# Nanobody edits against a DICT domain-containing protein from Haloplanus aerogenes

The chemical problem at this site is how to grip a largely polar surface. The target, a DICT domain-containing protein from Haloplanus aerogenes, presents strands and loops in which acidic, basic and neutral polar side chains lie among a few hydrophobic ones. Polar groups are already well served by water, so a binder that covers them has to offer partners at the right distance and angle.

Target sequence: MISRYIEQLAWQHESGRLRSSFQRLSRLDDERGTRDVYRTLGETDLNVHVYGVPDWLPPKTFPGVIHAGYHGEFRSSWFVVFHSEAADARTAALVAERVDTNEWEALWTFDDERVRAVNRYIERSL

Starting nanobody (VHH) sequence: QVQLVESGGGLVQTGGSLRLSCAASGRTDSIYYVGWFRQAPGKEREFVSSIYWRLGNTFYANSVKGRFTISRDNAKNTVYLQMNSLKAEDTAVYYCAALLSEDRSKRKPEYYNYWGQGTQVTVSS

Folding the sequences together gives this model.
């Protein structure tokens, strides 16, 4: 899975910023694989940011910043984005958007300028 | 530019409590994290706690979890460190610092851009 690859890339660097959407925040607890991944990422120096509809809220001990909302972007987009200022860091983004009922368009990139653009979009929209 | 002013240090007995304050001014909209660090004589500065400025999420070193609480008063641009159940090993100069990047570790002092002058905390038996 490209999304798990990006999470692993971030974990290997141990610093930088990881932004991940879940559509529903409860996926951080309901899925053992996801729960274990984000616990492990929280043991690093990464700045982890998670996004989703707040059908459940992580405990205060959650090792990341929680972004919660109900507007359409939380429901209609999916992303995993890693960026670091380190010269040797391999940055990456996976972004998917709903374009119709049951239809998604996705892209992924390792291009630093495109990853930066995705991060700017997330900062403005969520 | 960000300015940080600490207060609240002092002498306290083992098991006691103390609350440190860090008042932030200037371009505070540029802050992503405010952290507390401490330095004992002959040791390197070590991470104590940090708070994500905008949303208030908190992070702690293992040595202080359950005893220390970081919080923010948004109206005053002030960050607090409530220190309970103090131990002799908590004796140090405590510094607040501001991190203006989300791409850097919030636990490493070398990435923090602005620093207060420090306040002494001494825990005696």
């Amino acid at each position: 899975m490209i999304s798990r690859y990006i999470e692993q890339l971030a974990w290997q660097h141990e610093s930088g910023r990881l932004r991940s959407s879940f559509q529903r925040l409860s996926r951080l607890d309901d899925e053992r694989g996801t729960r274990d991944v984000y616990r492990t990422l929280g043991e690093t120096d990464l700045n982890v940011h998670v996004y989703g509809v707040p059908d459940w809220l992580p405990p205060k001990t959650f090792p990341g910043v929680i972004h919660a909302g109900y507007h359409g972007e939380f429901r209609s987009s999916w992303f995993v984005v890693f960026h670091s200022e380190a010269a040797d860091a391999r940055t990456a983004a996976l972004v998917a958007e709903r374009v119709d009922t049951n239809e998604w368009e996705a892209l992924w990139t390792f291009d630093d300028e495109r990853v930066r653009a995705v991060n700017r979009y997330i900062e403005r929209s969520l | 530019q960000v300015q940080l002013v600490e207060s609240g240090g002092g002498l306290v007995q083992t098991g006691g409590s103390l609350r440190l304050s860090c008042a932030a001014s200037g371009r505070t909209d540029s802050i992503y994290y405010v952290g507390w660090f401490r330095q004992a004589p002959g040791k390197e500065r070590e991470f104590v706690s940090s708070i994500y400025w905008r949303l208030g999420n908190t992070f702690y070193a293992n040595s202080v979890k359950g005893r220390f609480t970081i919080s923010r008063d948004n109206a005053k641009n002030t960050v607090y460190l409530q220190m309970n159940s103090l131990k002799a090993e908590d004796t140090a100069v405590y510094y607040c610092a501001a991190l203006l990047s989300e791409d850097r570790s919030k636990r490493k002092p070398e990435y923090y851009n602005y620093w207060g002058q420090g306040t002494q905390v001494t825990v005696s038996s």

All structures and outcomes here reflect how a predictive model sees the interface, and none is a laboratory measurement. Residues are numbered sequentially along each chain, not by an antibody scheme, and CDR1, CDR2 and CDR3 are the nanobody's binding loops. Every edit is in the binder. Each trial is made on the reference, the best design so far, and is compared with it. The first reference is the starting nanobody, which the model cannot place on the target with confidence.

Trial 1. Asn57→Met/Glu102→Trp replaces a polar residue in CDR2 and an acidic one in CDR3 with hydrophobic side chains. Neither old residue has contacts that can be assigned. The variant ranks lower and is dropped. Its placement is just as uncertain, so the added hydrophobic surface does not appear to be enough to anchor it.

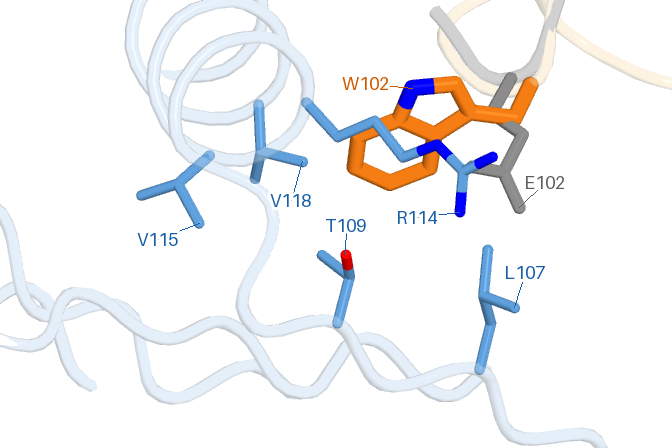
Glu102→Trp near target Leu107, Thr109, Arg114, Val115 and Val118, with the old binder laid onto the new pose; in close-ups the old side chain is gray, the new one orange and target residues blue. Only one of the repeated predictions is pictured each time, with dashes for its possible hydrogen bonds; a bond that most other predictions lack is treated as absent in the text.

Trial 2. Asp103→Tyr/Lys106→Gln removes a negative and a positive charge from CDR3, where neither residue has a known partner. Computed binding goes down and the reference stays. Tyrosine and glutamine can both form hydrogen bonds, but no dependable pose emerges, and there are no contacts to explain the drop.

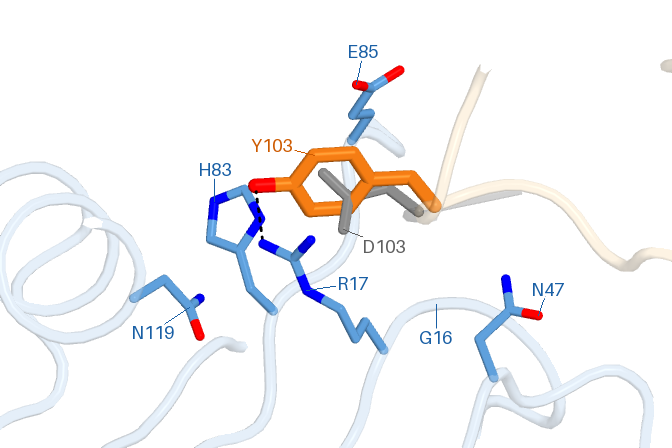
Asp103→Tyr, with target Gly16, Arg17, Asn47, His83 and Glu85.

Trial 3. Arg54→Gln/Ser105→Arg takes a positive charge out of CDR2 and puts one into CDR3, again at positions with no established contacts. The pair is predicted to be damaging and is not kept. The binder still has no settled position, which leaves the part played by each edit unknown.

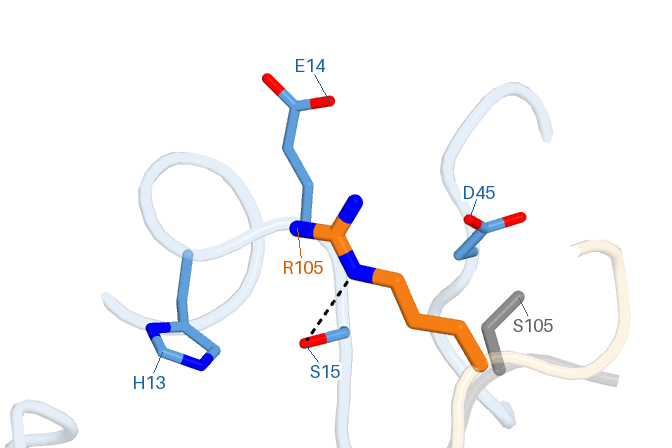
Ser105→Arg, with target His13, Glu14, Ser15 and Asp45.

Trial 4. Asn57→Ser/Ser105→Leu shortens a polar side chain in CDR2 and trades a CDR3 hydroxyl for a branched hydrocarbon. What the old residues touch is undefined. This variant is a poorer predicted binder and is set aside. It too lacks a reliable pose from which to draw a reason.

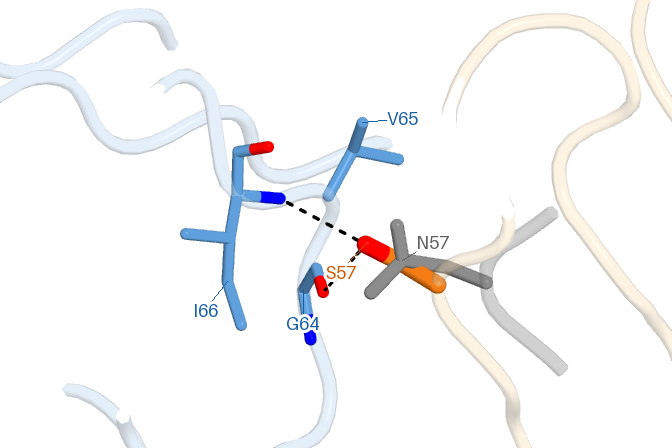
Asn57→Ser, with target Gly64, Val65 and Ile66.

Trial 5. Tyr33→Ser/Tyr52→Val swaps tyrosines in CDR1 and CDR2, neither with an assignable partner, for much smaller residues. The design is predicted to bind worse, so both tyrosines stay. Aromatic rings often supply much of an antibody's contact surface, and losing them may matter, but the docking is too uncertain to show it.

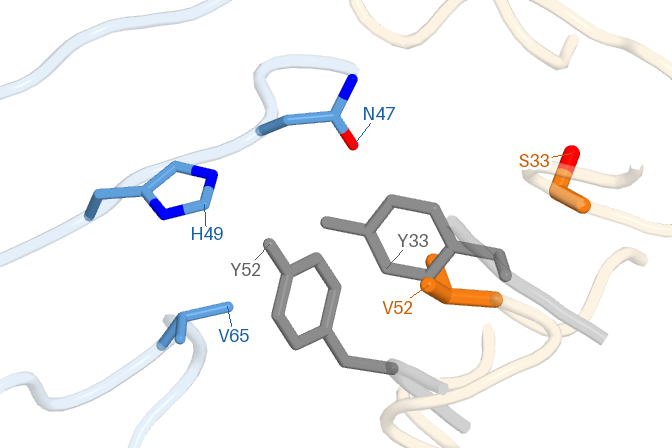
Tyr33→Ser/Tyr52→Val, with target Asn47, His49 and Val65.

Trial 6. Tyr52→Asn/Arg107→Gly puts a small amide in place of the CDR2 ring and deletes a CDR3 side chain. The reference offers no trustworthy contacts for either position. The variant ranks lower and is discarded. Glycine may loosen the loop, although with the binder still unplaced this is only a guess.

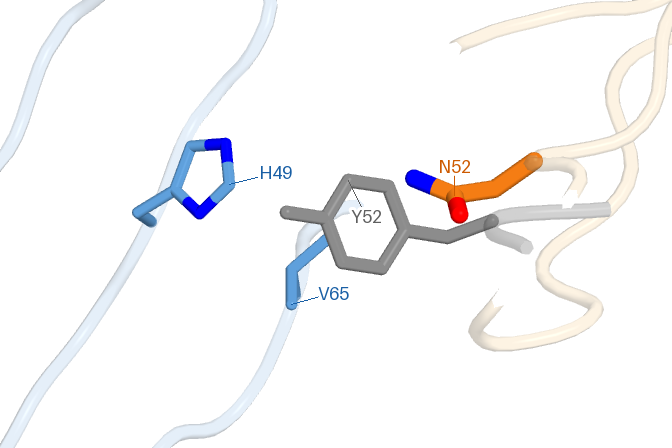
Tyr52→Asn, with target His49 and Val65.

Trial 7. Asn57→Arg/Asp103→Glu lengthens a side chain in each of CDR2 and CDR3, adding a positive charge at 57 and keeping the negative one at 103. Neither old residue has a defined contact. Computed binding goes up sharply, and this design becomes the reference. There is now a credible pose. Arg57 hydrogen-bonds to the backbone of target Pro59, Lys60 and Gly64 and lies against Val65 and Ile66. Glu103 forms a salt bridge with target Arg17 and hydrogen-bonds to His83 and to the backbone of Gly16 and Glu85, despite the nearby negative charge of Glu85. Arginine is well suited to exposed backbone carbonyls, and glutamate reaches one methylene farther than aspartate. The edits plausibly anchor separate parts of the site, but this trial cannot divide the credit.

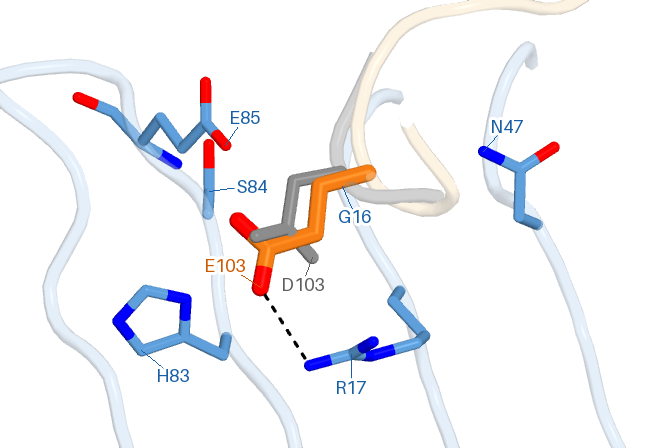
Asp103→Glu, with target Gly16, Arg17, His83, Ser84 and Glu85.

Trial 8. Ser105→Arg/Lys106→Arg alters neighbors in CDR3. In the reference, Ser105 sits against target Asp45 and hydrogen-bonds to it, while Lys106 hydrogen-bonds to target Asn47. The change is predicted to be severely damaging and is not carried forward. The model can no longer place the binder with confidence. An arginine near an aspartate looks attractive by charge alone, but the bulky guanidinium groups may not fit where a hydroxyl and an amine did.

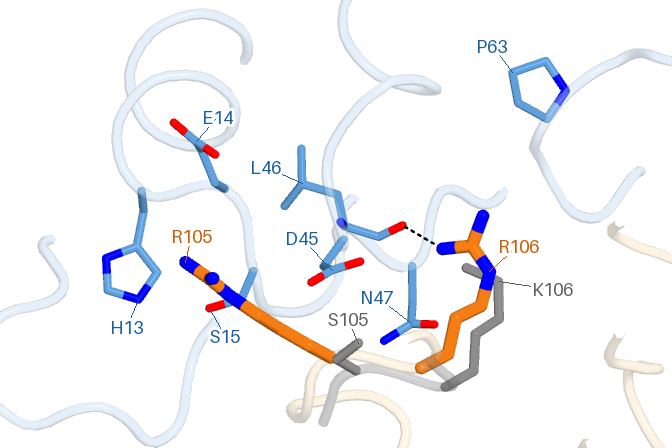
Ser105→Arg/Lys106→Arg, with target residues including Glu14, Asp45, Leu46 and Asn47.

Trial 9. Phe59→Leu/Arg107→Tyr changes a CDR2 ring that rests on target Pro63 and Gly64, and a CDR3 arginine that only grazes target Asp45. The variant is predicted to bind worse, and the reference holds. Tyr107 packs against Asp45, but Leu59 finds no lasting contact. CDR3 gains some contact with target Asn47 and Glu85, while in CDR2 Tyr52 leaves target His49, Leu55 leaves His67, and Arg57 loses its bond to the Lys60 backbone. A likely reading is that leucine is too small to keep CDR2 seated, though the edit at 107 may contribute.

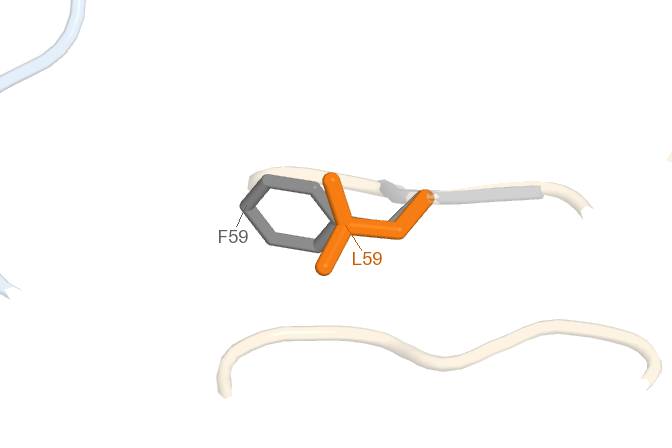
Phe59→Leu, with the old binder laid onto the new pose and no target residue close enough to be drawn.

Trial 10. Val34→Met/Phe59→Trp combines an edit at a CDR1 residue that makes no consistent target contact with a larger ring in place of the one on target Pro63 and Gly64. The pair is predicted to be advantageous and gives the new reference. Trp59 hydrogen-bonds to the backbone of Pro63 and packs against target Val65, while Met34 stays out of the interface. Arg57 gains packing on Pro63 but gives up its bond to the Lys60 backbone, and binder Lys108 loses a salt bridge with target Asp45. The indole probably helps by combining a broad face with an NH donor that phenylalanine lacks. An indirect effect of Met34 cannot be excluded.

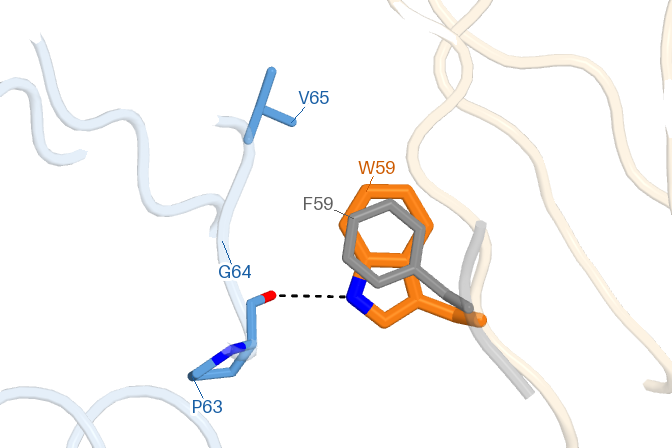
Phe59→Trp, with target Pro63, Gly64 and Val65.

Trial 11. Glu103→Asp/Arg107→Leu shortens the CDR3 acid that pairs with target Arg17 and contacts Gly16, His83 and Glu85. It also replaces the arginine at the fringe of target Asp45. The result is a much poorer predicted binder and is dropped. Asp103 keeps its bond to His83 and stays close to Glu85, but loses Arg17 and Gly16. Leu107 packs against Asp45, and binder Tyr33 and Glu102 gain contacts with target Asn47 and His49, respectively, while binder Arg54 loses its hydrogen bond to His67. The shorter acid seems to keep the repulsion from Glu85 without the compensating salt bridge. This fits trial 7, although position 103 changes with a partner both times.

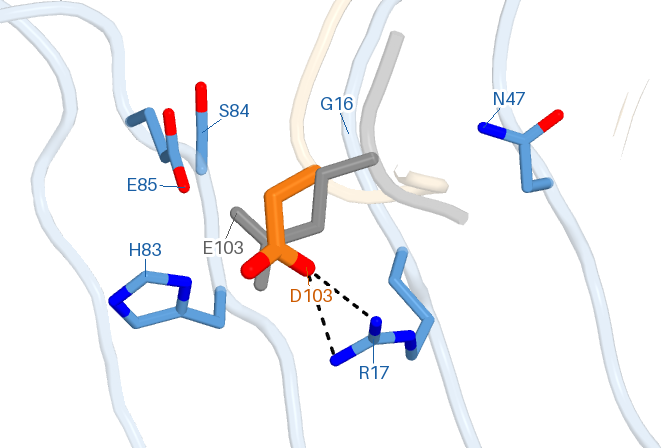
Glu103→Asp, with target Gly16, Arg17, His83, Ser84 and Glu85.

Trial 12. Tyr33→Phe/Tyr52→Arg removes the CDR1 hydroxyl from a residue that hydrogen-bonds to target Asn47, and replaces the CDR2 ring lying on target His49 and Val65. Computed binding goes down steeply, so the reference is unchanged. Phe33 touches Asn47 without the hydrogen bond, and Arg52 merely brushes Asn47, His49 and Val65. The pose shifts: binder Arg54 and Leu55 both leave target His67, and Arg57 moves from the backbone of Phe62 to that of Gly42 and Pro63. A flexible, charged chain probably cannot replace the flat support of Tyr52, and the missing hydroxyl at 33 may add to the cost.

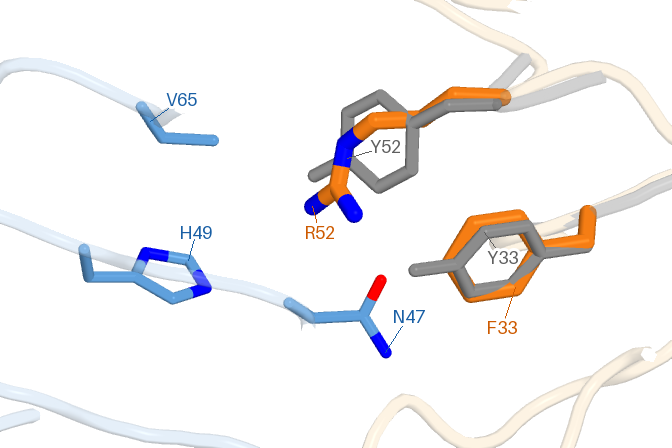
Tyr33→Phe/Tyr52→Arg, with target Asn47, His49 and Val65 and the old binder laid onto the new pose.

Trial 13. Arg57→Met/Trp59→Phe acts on the CDR2 residues that meet the target from Phe62 to Val65. Arg57 hydrogen-bonds to the backbone of Phe62 and Gly64 and packs along Pro63 to Val65, while Trp59 bonds to the Pro63 backbone and rests on Val65. The variant ranks far lower and is not kept. Met57 still packs against target Val65 and Ile66, and Phe59 against Pro63 and Gly64, but neither bonds to the backbone. Binder Leu55 also loses Val65, while Glu102 gains a bond to target His49. Packing alone appears insufficient here, presumably because the loop's carbonyls are covered without being given donors.

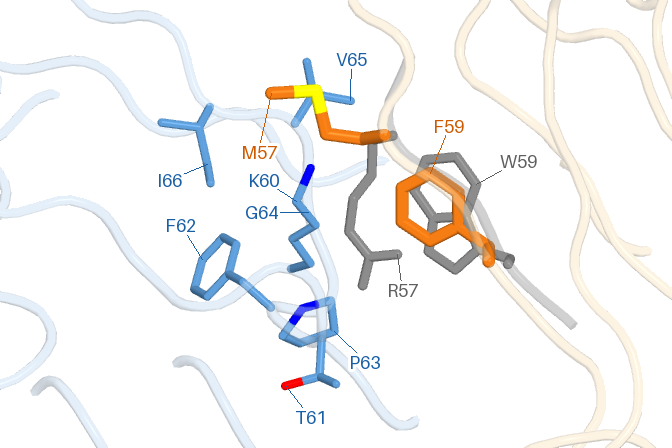
Arg57→Met/Trp59→Phe, with the target stretch from Lys60 to Ile66.

Trial 14. Glu102→Lys/Arg104→Leu reverses one CDR3 charge and removes another. Glu102 forms salt bridges with target Arg17 and Arg19, though it lies near the like-charged Glu123, and Arg104 pairs with target Glu85. Both hydrogen-bond to target Asn47 through their own backbone. The design is predicted to bind far worse and is discarded. No reliable pose remains. Lys102 would face the target's arginines and Leu104 cannot pair with Glu85, so lost charge complementarity is the likely cause.

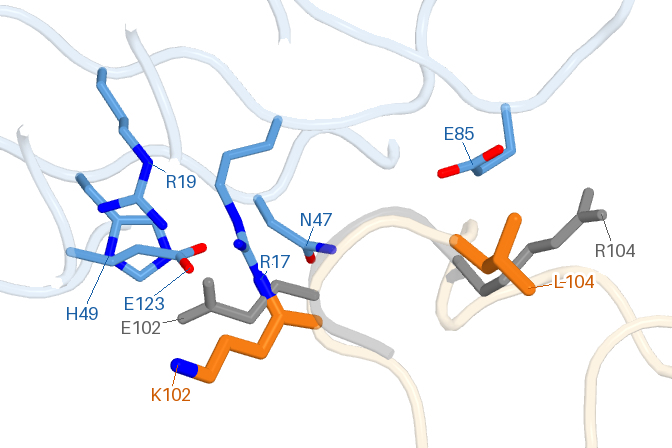
Glu102→Lys/Arg104→Leu, with target Arg17, Arg19, Asn47, His49, Glu85 and Glu123.

Trial 15. Glu102→Asp/Tyr111→Asp shortens the acid that pairs with target Arg17 and Arg19 near Glu123, and replaces a CDR3 tyrosine with no persistent target contact. This design is a much better predicted binder and becomes the reference. Asp102 keeps the Arg17 salt bridge and its backbone bond to target Asn47. It gives up Arg19, packs against and hydrogen-bonds to His49, and is no longer close to Glu123. Binder Tyr32 now packs against Glu123, Tyr33 packs against Asn47 and Ser101 bonds to Glu85, while Arg57 loses its packing on Pro63. The shorter acid may ease repulsion and seat the loop more closely. Asp111 has no steady contact, but its share in the gain is not isolated.

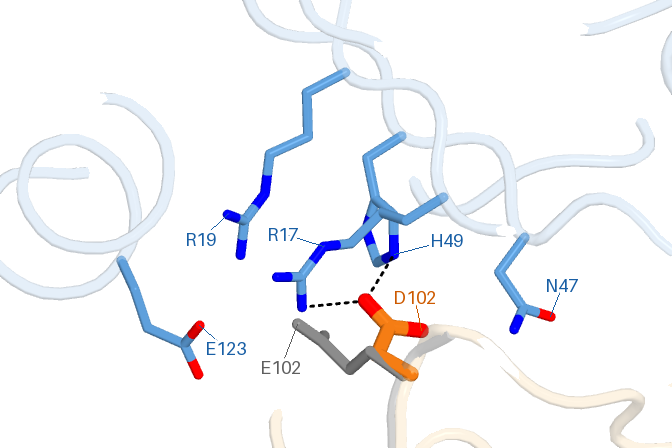
Glu102→Asp, with target Arg17, Arg19, Asn47, His49 and Glu123.

The best design overall is that of trial 15, which carries Val34→Met/Asn57→Arg/Phe59→Trp/Glu102→Asp/Asp103→Glu/Tyr111→Asp. It is predicted to bind far better than the start, and its interface is modelled with confidence.

Final nanobody sequence: QVQLVESGGGLVQTGGSLRLSCAASGRTDSIYYMGWFRQAPGKEREFVSSIYWRLGRTWYANSVKGRFTISRDNAKNTVYLQMNSLKAEDTAVYYCAALLSDERSKRKPEDYNYWGQGTQVTVSS

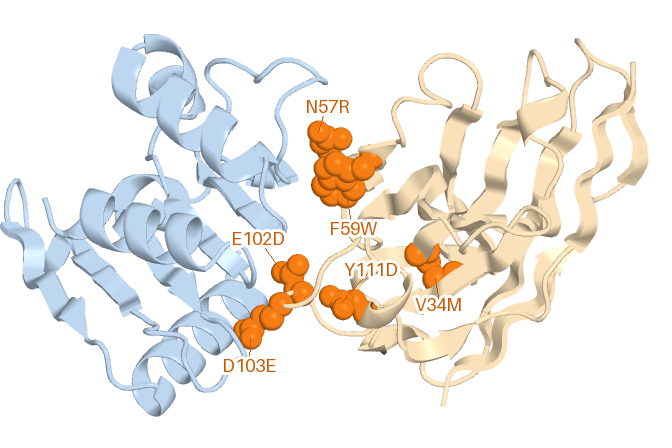
The whole final complex, with the target pale blue, the binder pale orange and the side chains that differ from the start as orange spheres.

The predictions favor a binder that holds two parts of this site. Along the target's Phe62 to His67 stretch, they favor large CDR2 side chains that both pack and donate hydrogen bonds. Arg57 and Trp59 bond to the backbone, Tyr52 covers His49 and Val65, and Arg54 and Leu55 meet His67. Around target Arg17, they favor CDR3 acids of particular lengths: aspartate at 102, which also engages His49, and glutamate at 103, which also reaches His83.

Polar side chains complete the modelled interface. Binder Tyr33 and Lys106 bond to target Asn47, Ser105 and Lys108 engage Asp45, Ser101 bonds to Glu85, and Tyr32 bonds to Glu123. Because every trial pairs edits, preferences at single positions remain inferences. With that limit, the predictions argue against replacing the tyrosines at 33 and 52, using purely hydrophobic residues at 57 and 59, putting a positive charge at 102 or a hydrophobe at 104, shortening the acid at 103, and crowding 105 and 106 with arginines.